The target was ribosome-binding factor A from a bacterium of the Patescibacteria group, a protein that helps the small ribosomal subunit mature. Its site, approached here by a nanobody, spanned two helices, a strand and a loop. Nothing was measured experimentally; all structures and binding effects were computational predictions.

Target sequence: MSKQRHTILTQHLQELAATFVNTQSNKTSLITITNTELAHSLDKIIFYVSVFPETAEGPAIGFLMRKRGECKKYLREKSNINHIPHVEFMIDEGEKSRRRVDELLSE

Starting nanobody: QVQLQESGGGLVQPGGSLRLSCAASGFTFRDAYMRWYRQAPGEEREFVAFIYPSSDITNYADSVKGRFTISRDNGKNTLYLQMNSLKPEDTAVYFCVASPPDSPTSWGQGTQVTVSS

Backbone model:
């Protein structure tokens, strides 16, 4: 797969996954997909999330892990792709650093 | 109540190795998202590594990839950090961080690692 096609697929799946997470309303925390990594083998996709407040990261990631199968089904239904990668969710530790720097710069 | 006790820190020469341990209690360890953070003097806390609850999925800060290995023993409720090829830049207090699915995120008190010739 070309680099361009890989990027477009990754962005499309990120948008669908973001919609899925949003429809799974959780009033105790805000879960945002901030980055996505699609394996070049296309057998795995990792959605990196930020969770606000940070104290809710455990409950949030636990919830998302239980929803991995439903997320994969949603991606298949909405993307019309025959073989959807295995879905994983991880906390975006890089986004935390980036957000803190932005806060300091914006004062 | 969540309790986290780090150990294994100390003074080591550059190029040396240390293994940190974090004994955990008060939550279902096998279901918890576990991390190591570190804080150098005058700096903010910095992510080091994480490990998924009941899986081998791990990730690392770029500064430690290839040198550090996070692992867990769910039978002993213990989180580990194997640190190899240590550099002076790794000098910090290292914190165990637990994010169980049914409790707020909790931090240990930390263990000092000093890498100096």
């Amino acid at each position: 797969m070309s680099k361009q096609r890989h990027t477009i697929l990754t962005q499309h799946l990120q948008e669908l996954a973001a919609t899925f997470v949003n429809t799974q309303s959780n009033k105790t925390s805000l879960i945002t997909i901030t980055n996505t990594e699609l394996a070049h083998s296309l057998d795995k996709i990792i959605f990196y999330v930020s969770v606000f407040p940070e104290t809710a990261e455990g409950p949030a990631i636990g919830f998302l892990m239980r929803k991995r199968g439903e997320c994969k089904k949603y991606l298949r239904e909405k993307s019309n792709i025959n073989h959807i990668p295995h879905v994983e969710f991880m906390i975006d530790e890089g986004e935390k650093s980036r957000r803190r720097v932005d806060e300091l710069l914006s004062e | 109540q969540v309790q986290l006790q780090e150990s294994g820190g100390g003074l080591v020469q550059p190029g040396g190795s240390l293994r940190l341990s974090c004994a955990a209690s008060g939550f279902t360890f096998r279901d918890a998202y576990m991390r190591w953070y570190r804080q150098a003097p005058g700096e903010e806390r910095e992510f080091v590594a994480f490990i998924y609850p009941s899986s081998d999925i791990t990730n690392y800060a770029d500064s430690v990839k290839g040198r550090f290995t996070i692992s867990r023993d769910n039978g002993k409720n213990t989180l580990y950090l194997q640190m190899n090829s240590l550099k002076p830049e790794d000098t910090a207090v290292y914190f165990c961080v637990a994010s169980p699915p049914d409790s707020p995120t909790s931090w240990g008190q930390g263990t000092q690692v000093t890498v100096s010739s």

Numbering ran sequentially along each chain, not by an antibody scheme. The site had a greasy stretch (target I61, M65 and F89 to I91) flanked by charged residues (E57, E93, K96 and R100). Each variant was compared with the reference, the best design up to that point, and every change was made in the binder.

The first variant combined Y33->E, R35->M and Y52->I. In CDR1, Y33 had packed against target I61 and I91 and hydrogen-bonded to E93, while R35 formed salt bridges with target E57 and E93. Y52, in CDR2, had lain against target M65, F89 and M90 and hydrogen-bonded to the F89 backbone. Predicted binding deteriorated sharply, and no reliable pose emerged. Losing two rings and making the binder more negative beside target glutamates may both have mattered.

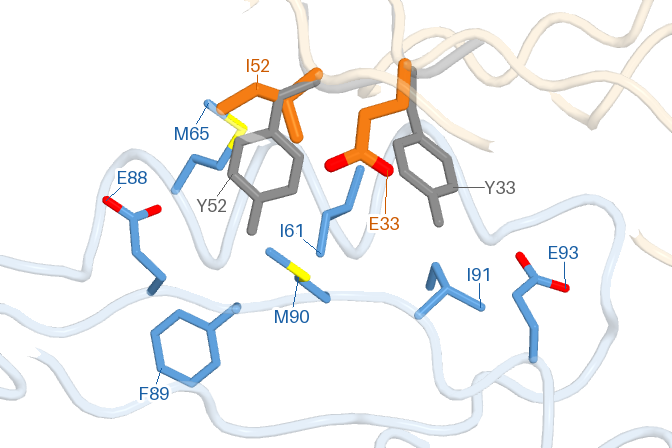
Y33->E and Y52->I overlaid on the reference pose near target I61, M65 and E93, with old side chains gray, new ones orange and target residues blue. The close-ups each come from a single predicted structure, whose polar contacts are dashed; the text counts only contacts that most of the models share.

Y52->F removed the tyrosine's hydroxyl, and S99->R enlarged a CDR3 residue that had grazed target E57 and G58. This variant was predicted to associate far less readily, with no clear placement. Phenylalanine cannot make a side-chain hydrogen bond, but crowding by arginine was an equally possible cause.

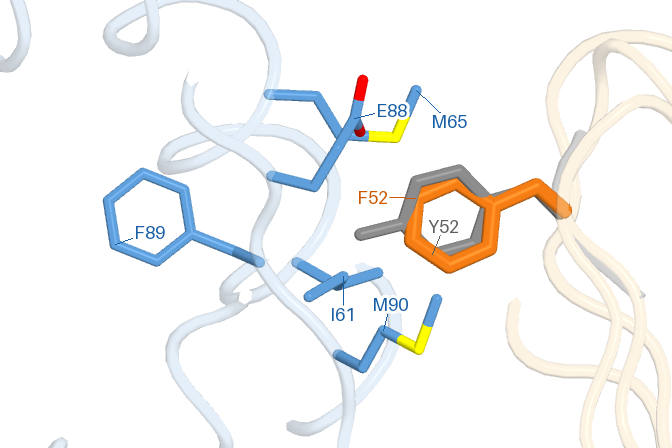
Y52->F overlaid on the reference pose beside target M65, F89 and M90.

Y52->D and P53->K replaced two CDR2 residues resting on target M65, while P100->G altered a CDR3 residue that brushed target G58 and P59. Together they were predicted to disfavor complex formation strongly, leaving the pose uncertain. Charges probably suited the greasy surface poorly, and losing two prolines may have loosened the loops.

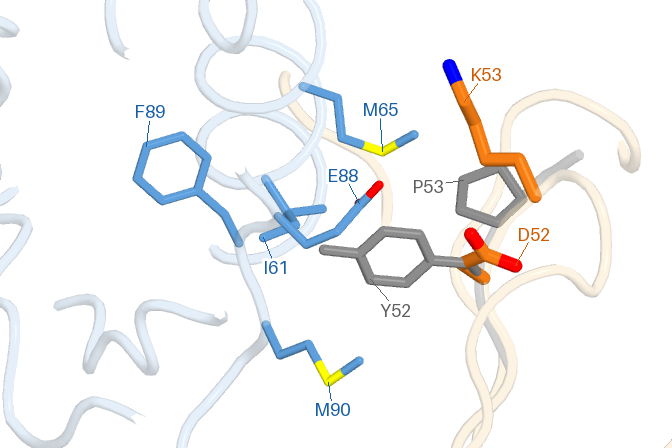
Y52->D and P53->K overlaid on the reference pose near target M65, F89 and M90.

P101->F altered a CDR3 residue in faint contact with target G58, P59 and G62. It left predicted binding about the same and was not kept. The new ring packed against target I61, G62 and M65, so added contact did not guarantee a gain.

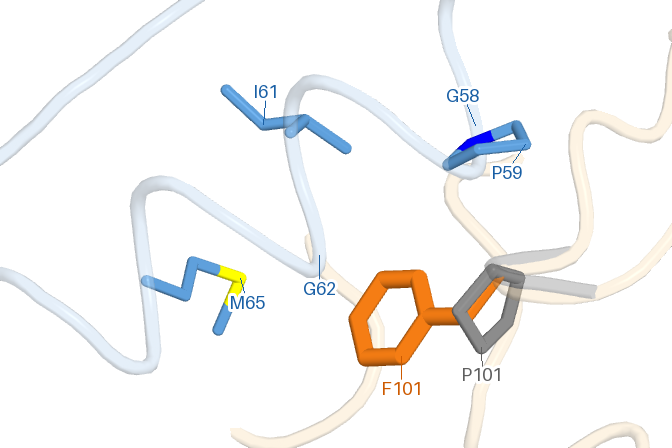
P101->F beside target I61, G62 and M65.

Next came I57->T, D102->Y and S103->G. I57, in CDR2, had packed against target E88 and M90; in CDR3, D102 had no lasting contact and S103 skimmed target T55 and P59. The set seemed to hurt modelled binding badly and gave no dependable pose. Lost packing or a reshaped CDR3 could have been responsible.

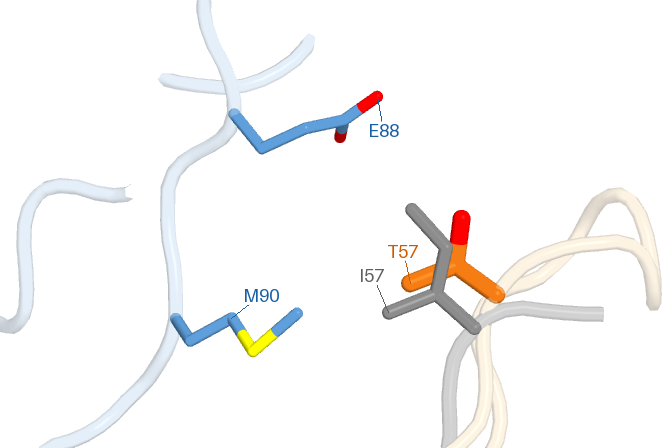
I57->T near target E88 and M90.

S99->G, P100->D and T105->L all fell in CDR3. The first two positions had lightly touched the target around G58, whereas T105 hydrogen-bonded to the backbones of target E54 and T55. The binder was predicted to be much less potent and could not be placed reliably. Leucine lacks a polar group for that loop, and aspartate may have been repelled by target E57.

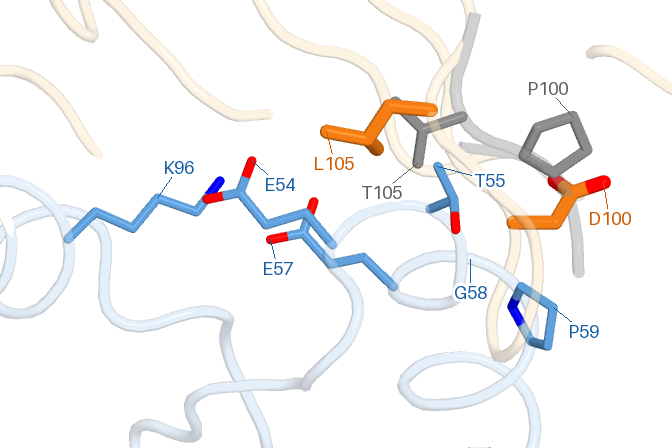
T105->L and P100->D overlaid on the reference pose near target E54, T55 and E57.

P53->I alone replaced the proline resting on target M65. Predicted binding deteriorated, and the pose became uncertain. Since isoleucine is also hydrophobic, the proline's shape or its restraint of CDR2 probably mattered more than greasiness.

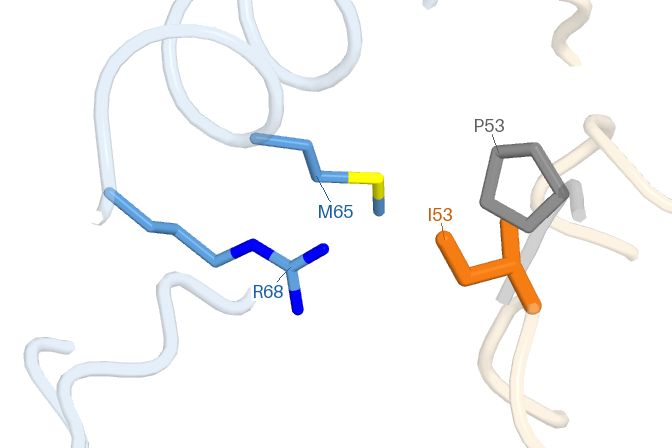
P53->I near target M65 and R68.

Y33->V, F50->M and P100->S replaced, respectively, the ring on target I61 and I91, a CDR2 ring on target M90, and the proline near target G58. The variant was expected to associate less readily, and no firm pose was found. Valine could neither cover the same surface nor hydrogen-bond to target E93, although its share of the loss was unknown.

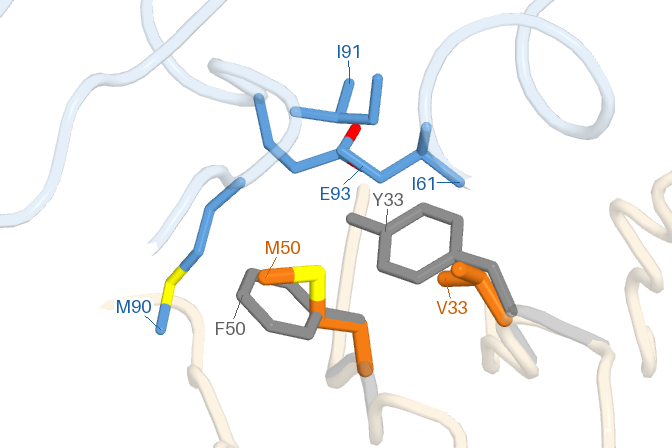
F50->M and Y33->V overlaid on the reference pose near target I61, M90 and I91.

Y52->L replaced the ring on target M65, F89 and M90, and S99->N the serine beside target E57 and G58. The pair was predicted to disfavor complex formation heavily, with no settled pose. Leucine kept the hydrophobicity but not the flat ring or hydroxyl, and asparagine may have been too large.

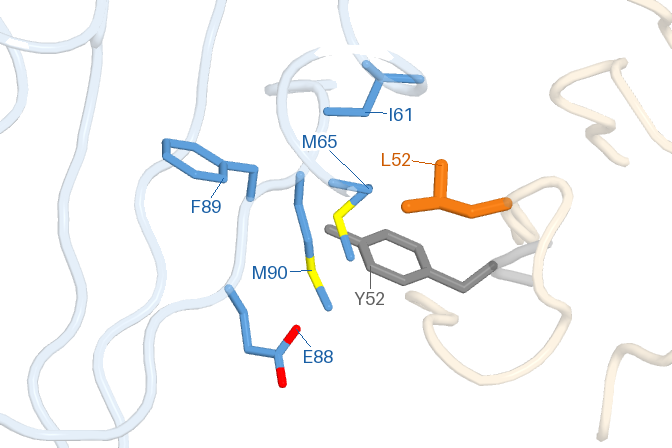
Y52->L beside target M65, F89 and M90.

F50->Y, P53->F and T105->A altered residues contacting target M90, M65 and the E54–T55 backbone, respectively. They greatly reduced computed binding, and the pose was unresolved. Losing the proline, already costly when isoleucine replaced it, plausibly contributed.

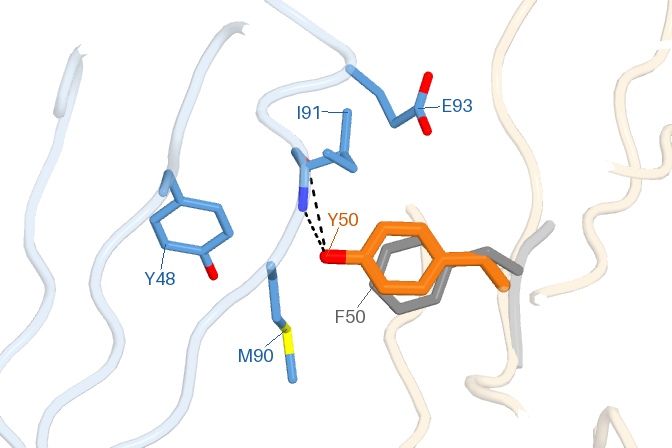
F50->Y near target Y48, M90 and E93.

R35->A, Y52->D and T105->G removed the side chains that had engaged target E57 and E93, the M65 patch and the E54 backbone. This seemed to hurt predicted binding severely and left no trustworthy pose, perhaps because three parts of the interface were stripped at once.

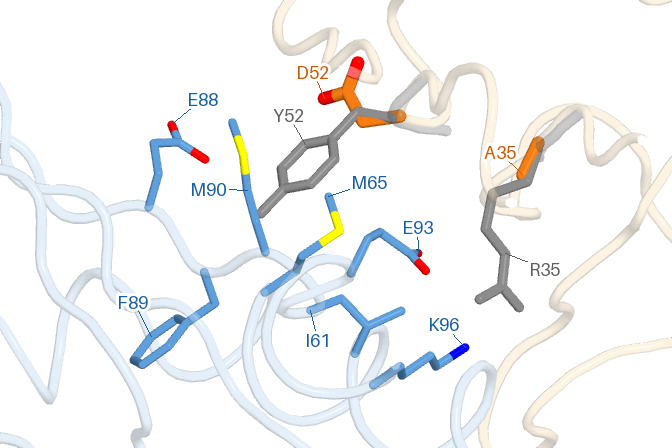
Y52->D and R35->A overlaid on the reference pose near target M65, F89 and E93.

P53->A and S99->T were modest changes at the residues touching target M65 and grazing target E57 and G58. The binder was predicted to be less potent, with an uncertain pose. That again fit a need for proline at binder position 53, though threonine's extra methyl could also have interfered.

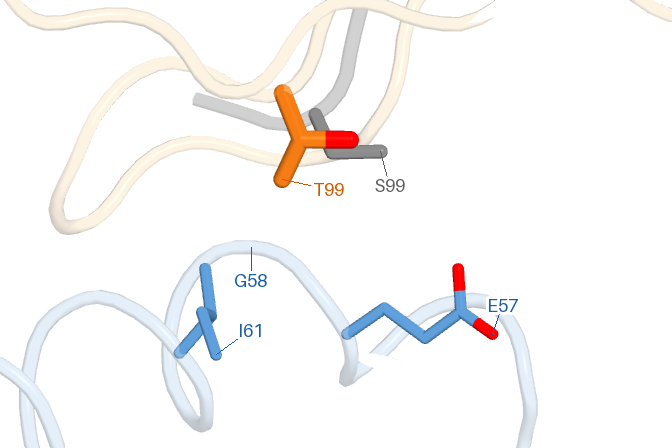
S99->T near target E57, G58 and I61.

S99->Y and P100->D altered neighbors that had only skimmed target E57 to P59. Modelled binding deteriorated greatly, and no convincing pose remained. Light contact may have meant little free space rather than room for a ring or a charge.

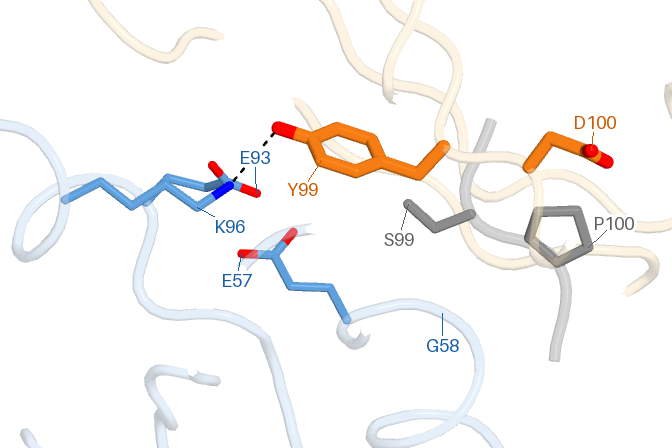
S99->Y and P100->D near target E57, G58 and K96.

T105->N altered the residue hydrogen-bonded to the backbones of target E54 and T55. The variant was predicted to associate more readily and became the reference. Asparagine kept both bonds, packed against target T55 and added a hydrogen bond to target E57. Its amide, reaching farther than threonine's hydroxyl, probably suited this polar edge better.

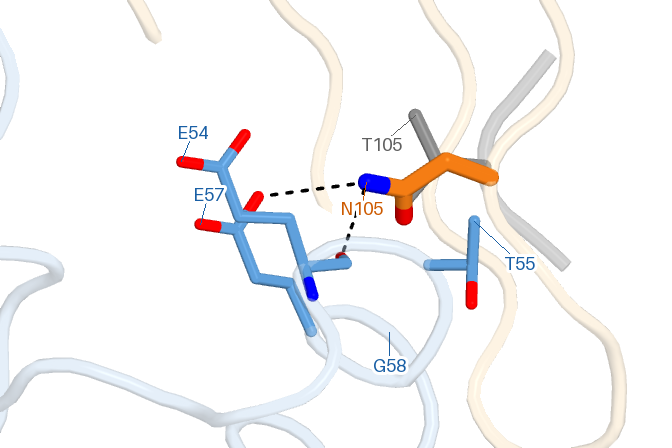
T105->N beside target E54, T55 and E57.

On this background came I57->N, S99->H and P104->Y. I57 had packed against target E88, S99 grazed target G58, and P104 in CDR3 rested on target T55. The changes were predicted to disfavor complex formation strongly, and the binder had no reliable placement. Two bulky rings may have pushed CDR3 away from the target.

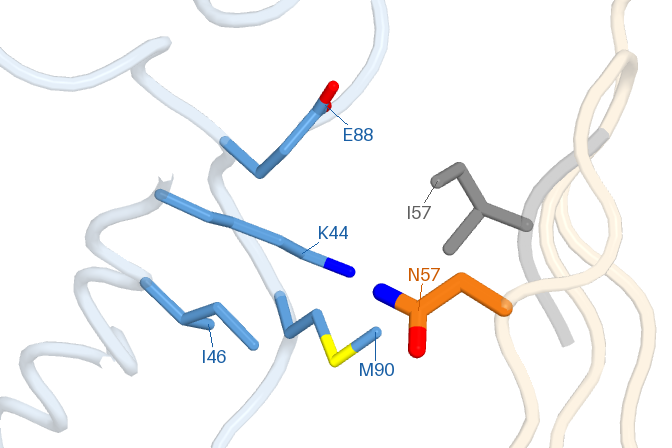
I57->N near target K44, E88 and M90.

F29->L, I57->S and P101->F followed. F29, in CDR1, had no persistent contact, I57 lay against target E88, and P101 brushed target G58 and P59. The combination boosted predicted binding and became the reference. L29 still made no steady contact, S57 grazed target K44, F101 packed against target G62 and M65, and binder Y33 gained a hydrogen bond to the target I91 backbone. The ring may have helped by covering the helix, but it had been neutral alone on the starting design, so no single change could take the credit.

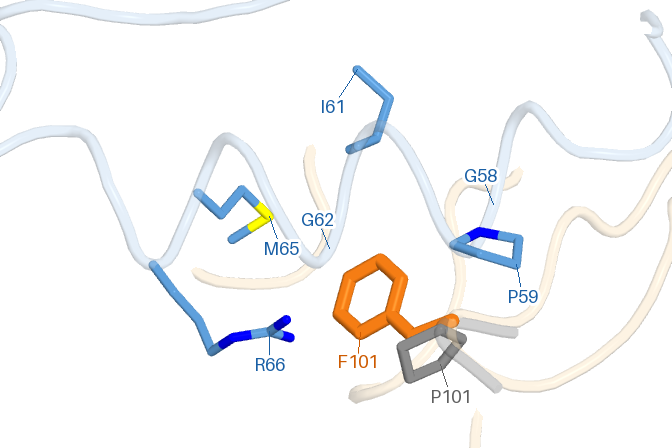
P101->F beside target G62, M65 and R66.

S55->R altered a CDR2 residue with no regular contact, and S99->Y the serine near target E57 and G58. The pair seemed to hurt computed binding badly, with no clear pose. Tyrosine may again have crowded the start of the target helix, though the arginine could not be excluded as a cause.

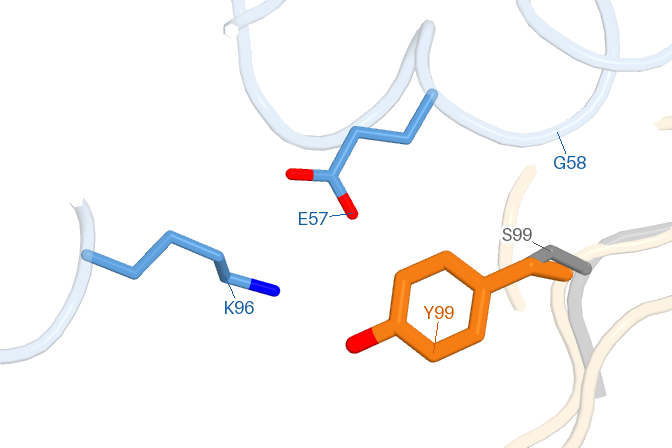
S99->Y near target E57, G58 and K96.

R30->S replaced a CDR1 residue without steady contact, and F50->D the ring on target M90. The binder was predicted to be more potent, and this variant became the reference. Neither new residue held a contact. Binder Y52 shifted from target M65 to M90 and hydrogen-bonded to the target I91 backbone, while binder Y33 lost that bond and its packing on target I61. Removing the ring may have let Y52 resettle, but the contacts did not clearly explain the gain.

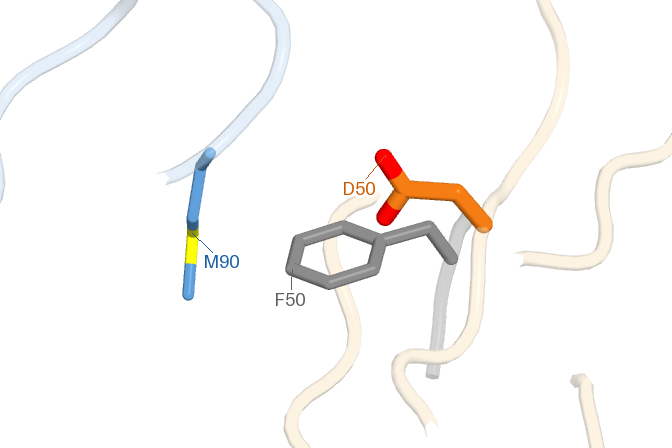
F50->D near target M90.

F101->E, S103->P and N105->L altered CDR3. F101 had covered target I61, G62 and M65, S103 skimmed target T55 and P59, and N105 hydrogen-bonded to target E54, T55 and E57. Predicted binding deteriorated steeply, with no dependable pose. A charge on the greasy helix and a hydrophobe at the polar loop probably mismatched both surfaces.

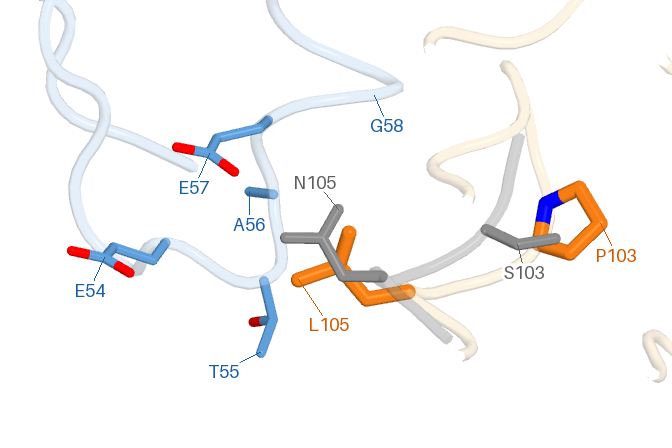
N105->L and S103->P overlaid on the reference pose near target E54, T55 and E57.

The best design overall carried F29->L, R30->S, F50->D, I57->S, P101->F and T105->N. It was predicted to bind far better than the start, with a confidently modelled interface.

Final nanobody: QVQLQESGGGLVQPGGSLRLSCAASGFTLSDAYMRWYRQAPGEEREFVADIYPSSDSTNYADSVKGRFTISRDNGKNTLYLQMNSLKPEDTAVYFCVASPFDSPNSWGQGTQVTVSS

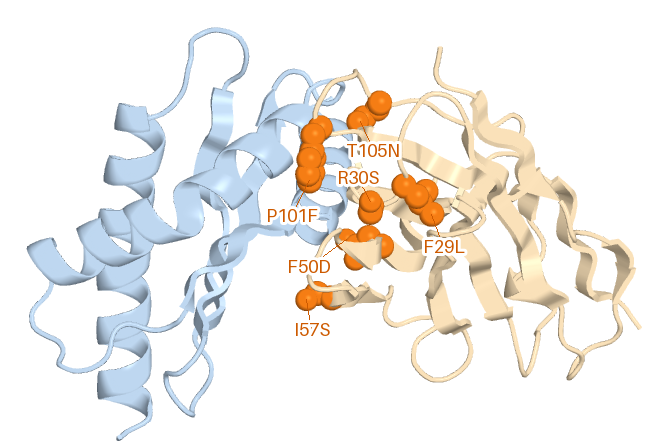
The final complex, with the target pale blue, the binder pale orange and side chains differing from the start as orange spheres.

For this target, the predictions favored aromatic cover of the greasy stretch with polar partners on either side. Binder Y33 lay on target I91, Y52 on I61 and M90 with a hydrogen bond to the strand, P53 on M65, and F101 on I61, G62 and M65. At the polar loop they favored asparagine at binder position 105, the only change shown to improve predicted binding by itself. Binder R35 paired with target E57 and E93. In the framework, which was never varied, Y37 hydrogen-bonded to target E93 and K96, F47 packed on E93, and E44 paired with R100.

The predictions argued against replacing binder P53 and, less certainly because those changes always came in groups, against replacing Y33, R35, Y52, S99 or P100, or putting leucine, alanine or glycine at position 105. Binder positions 50 and 57 did not need large hydrophobes, and accepted aspartate and serine in the combinations that were kept.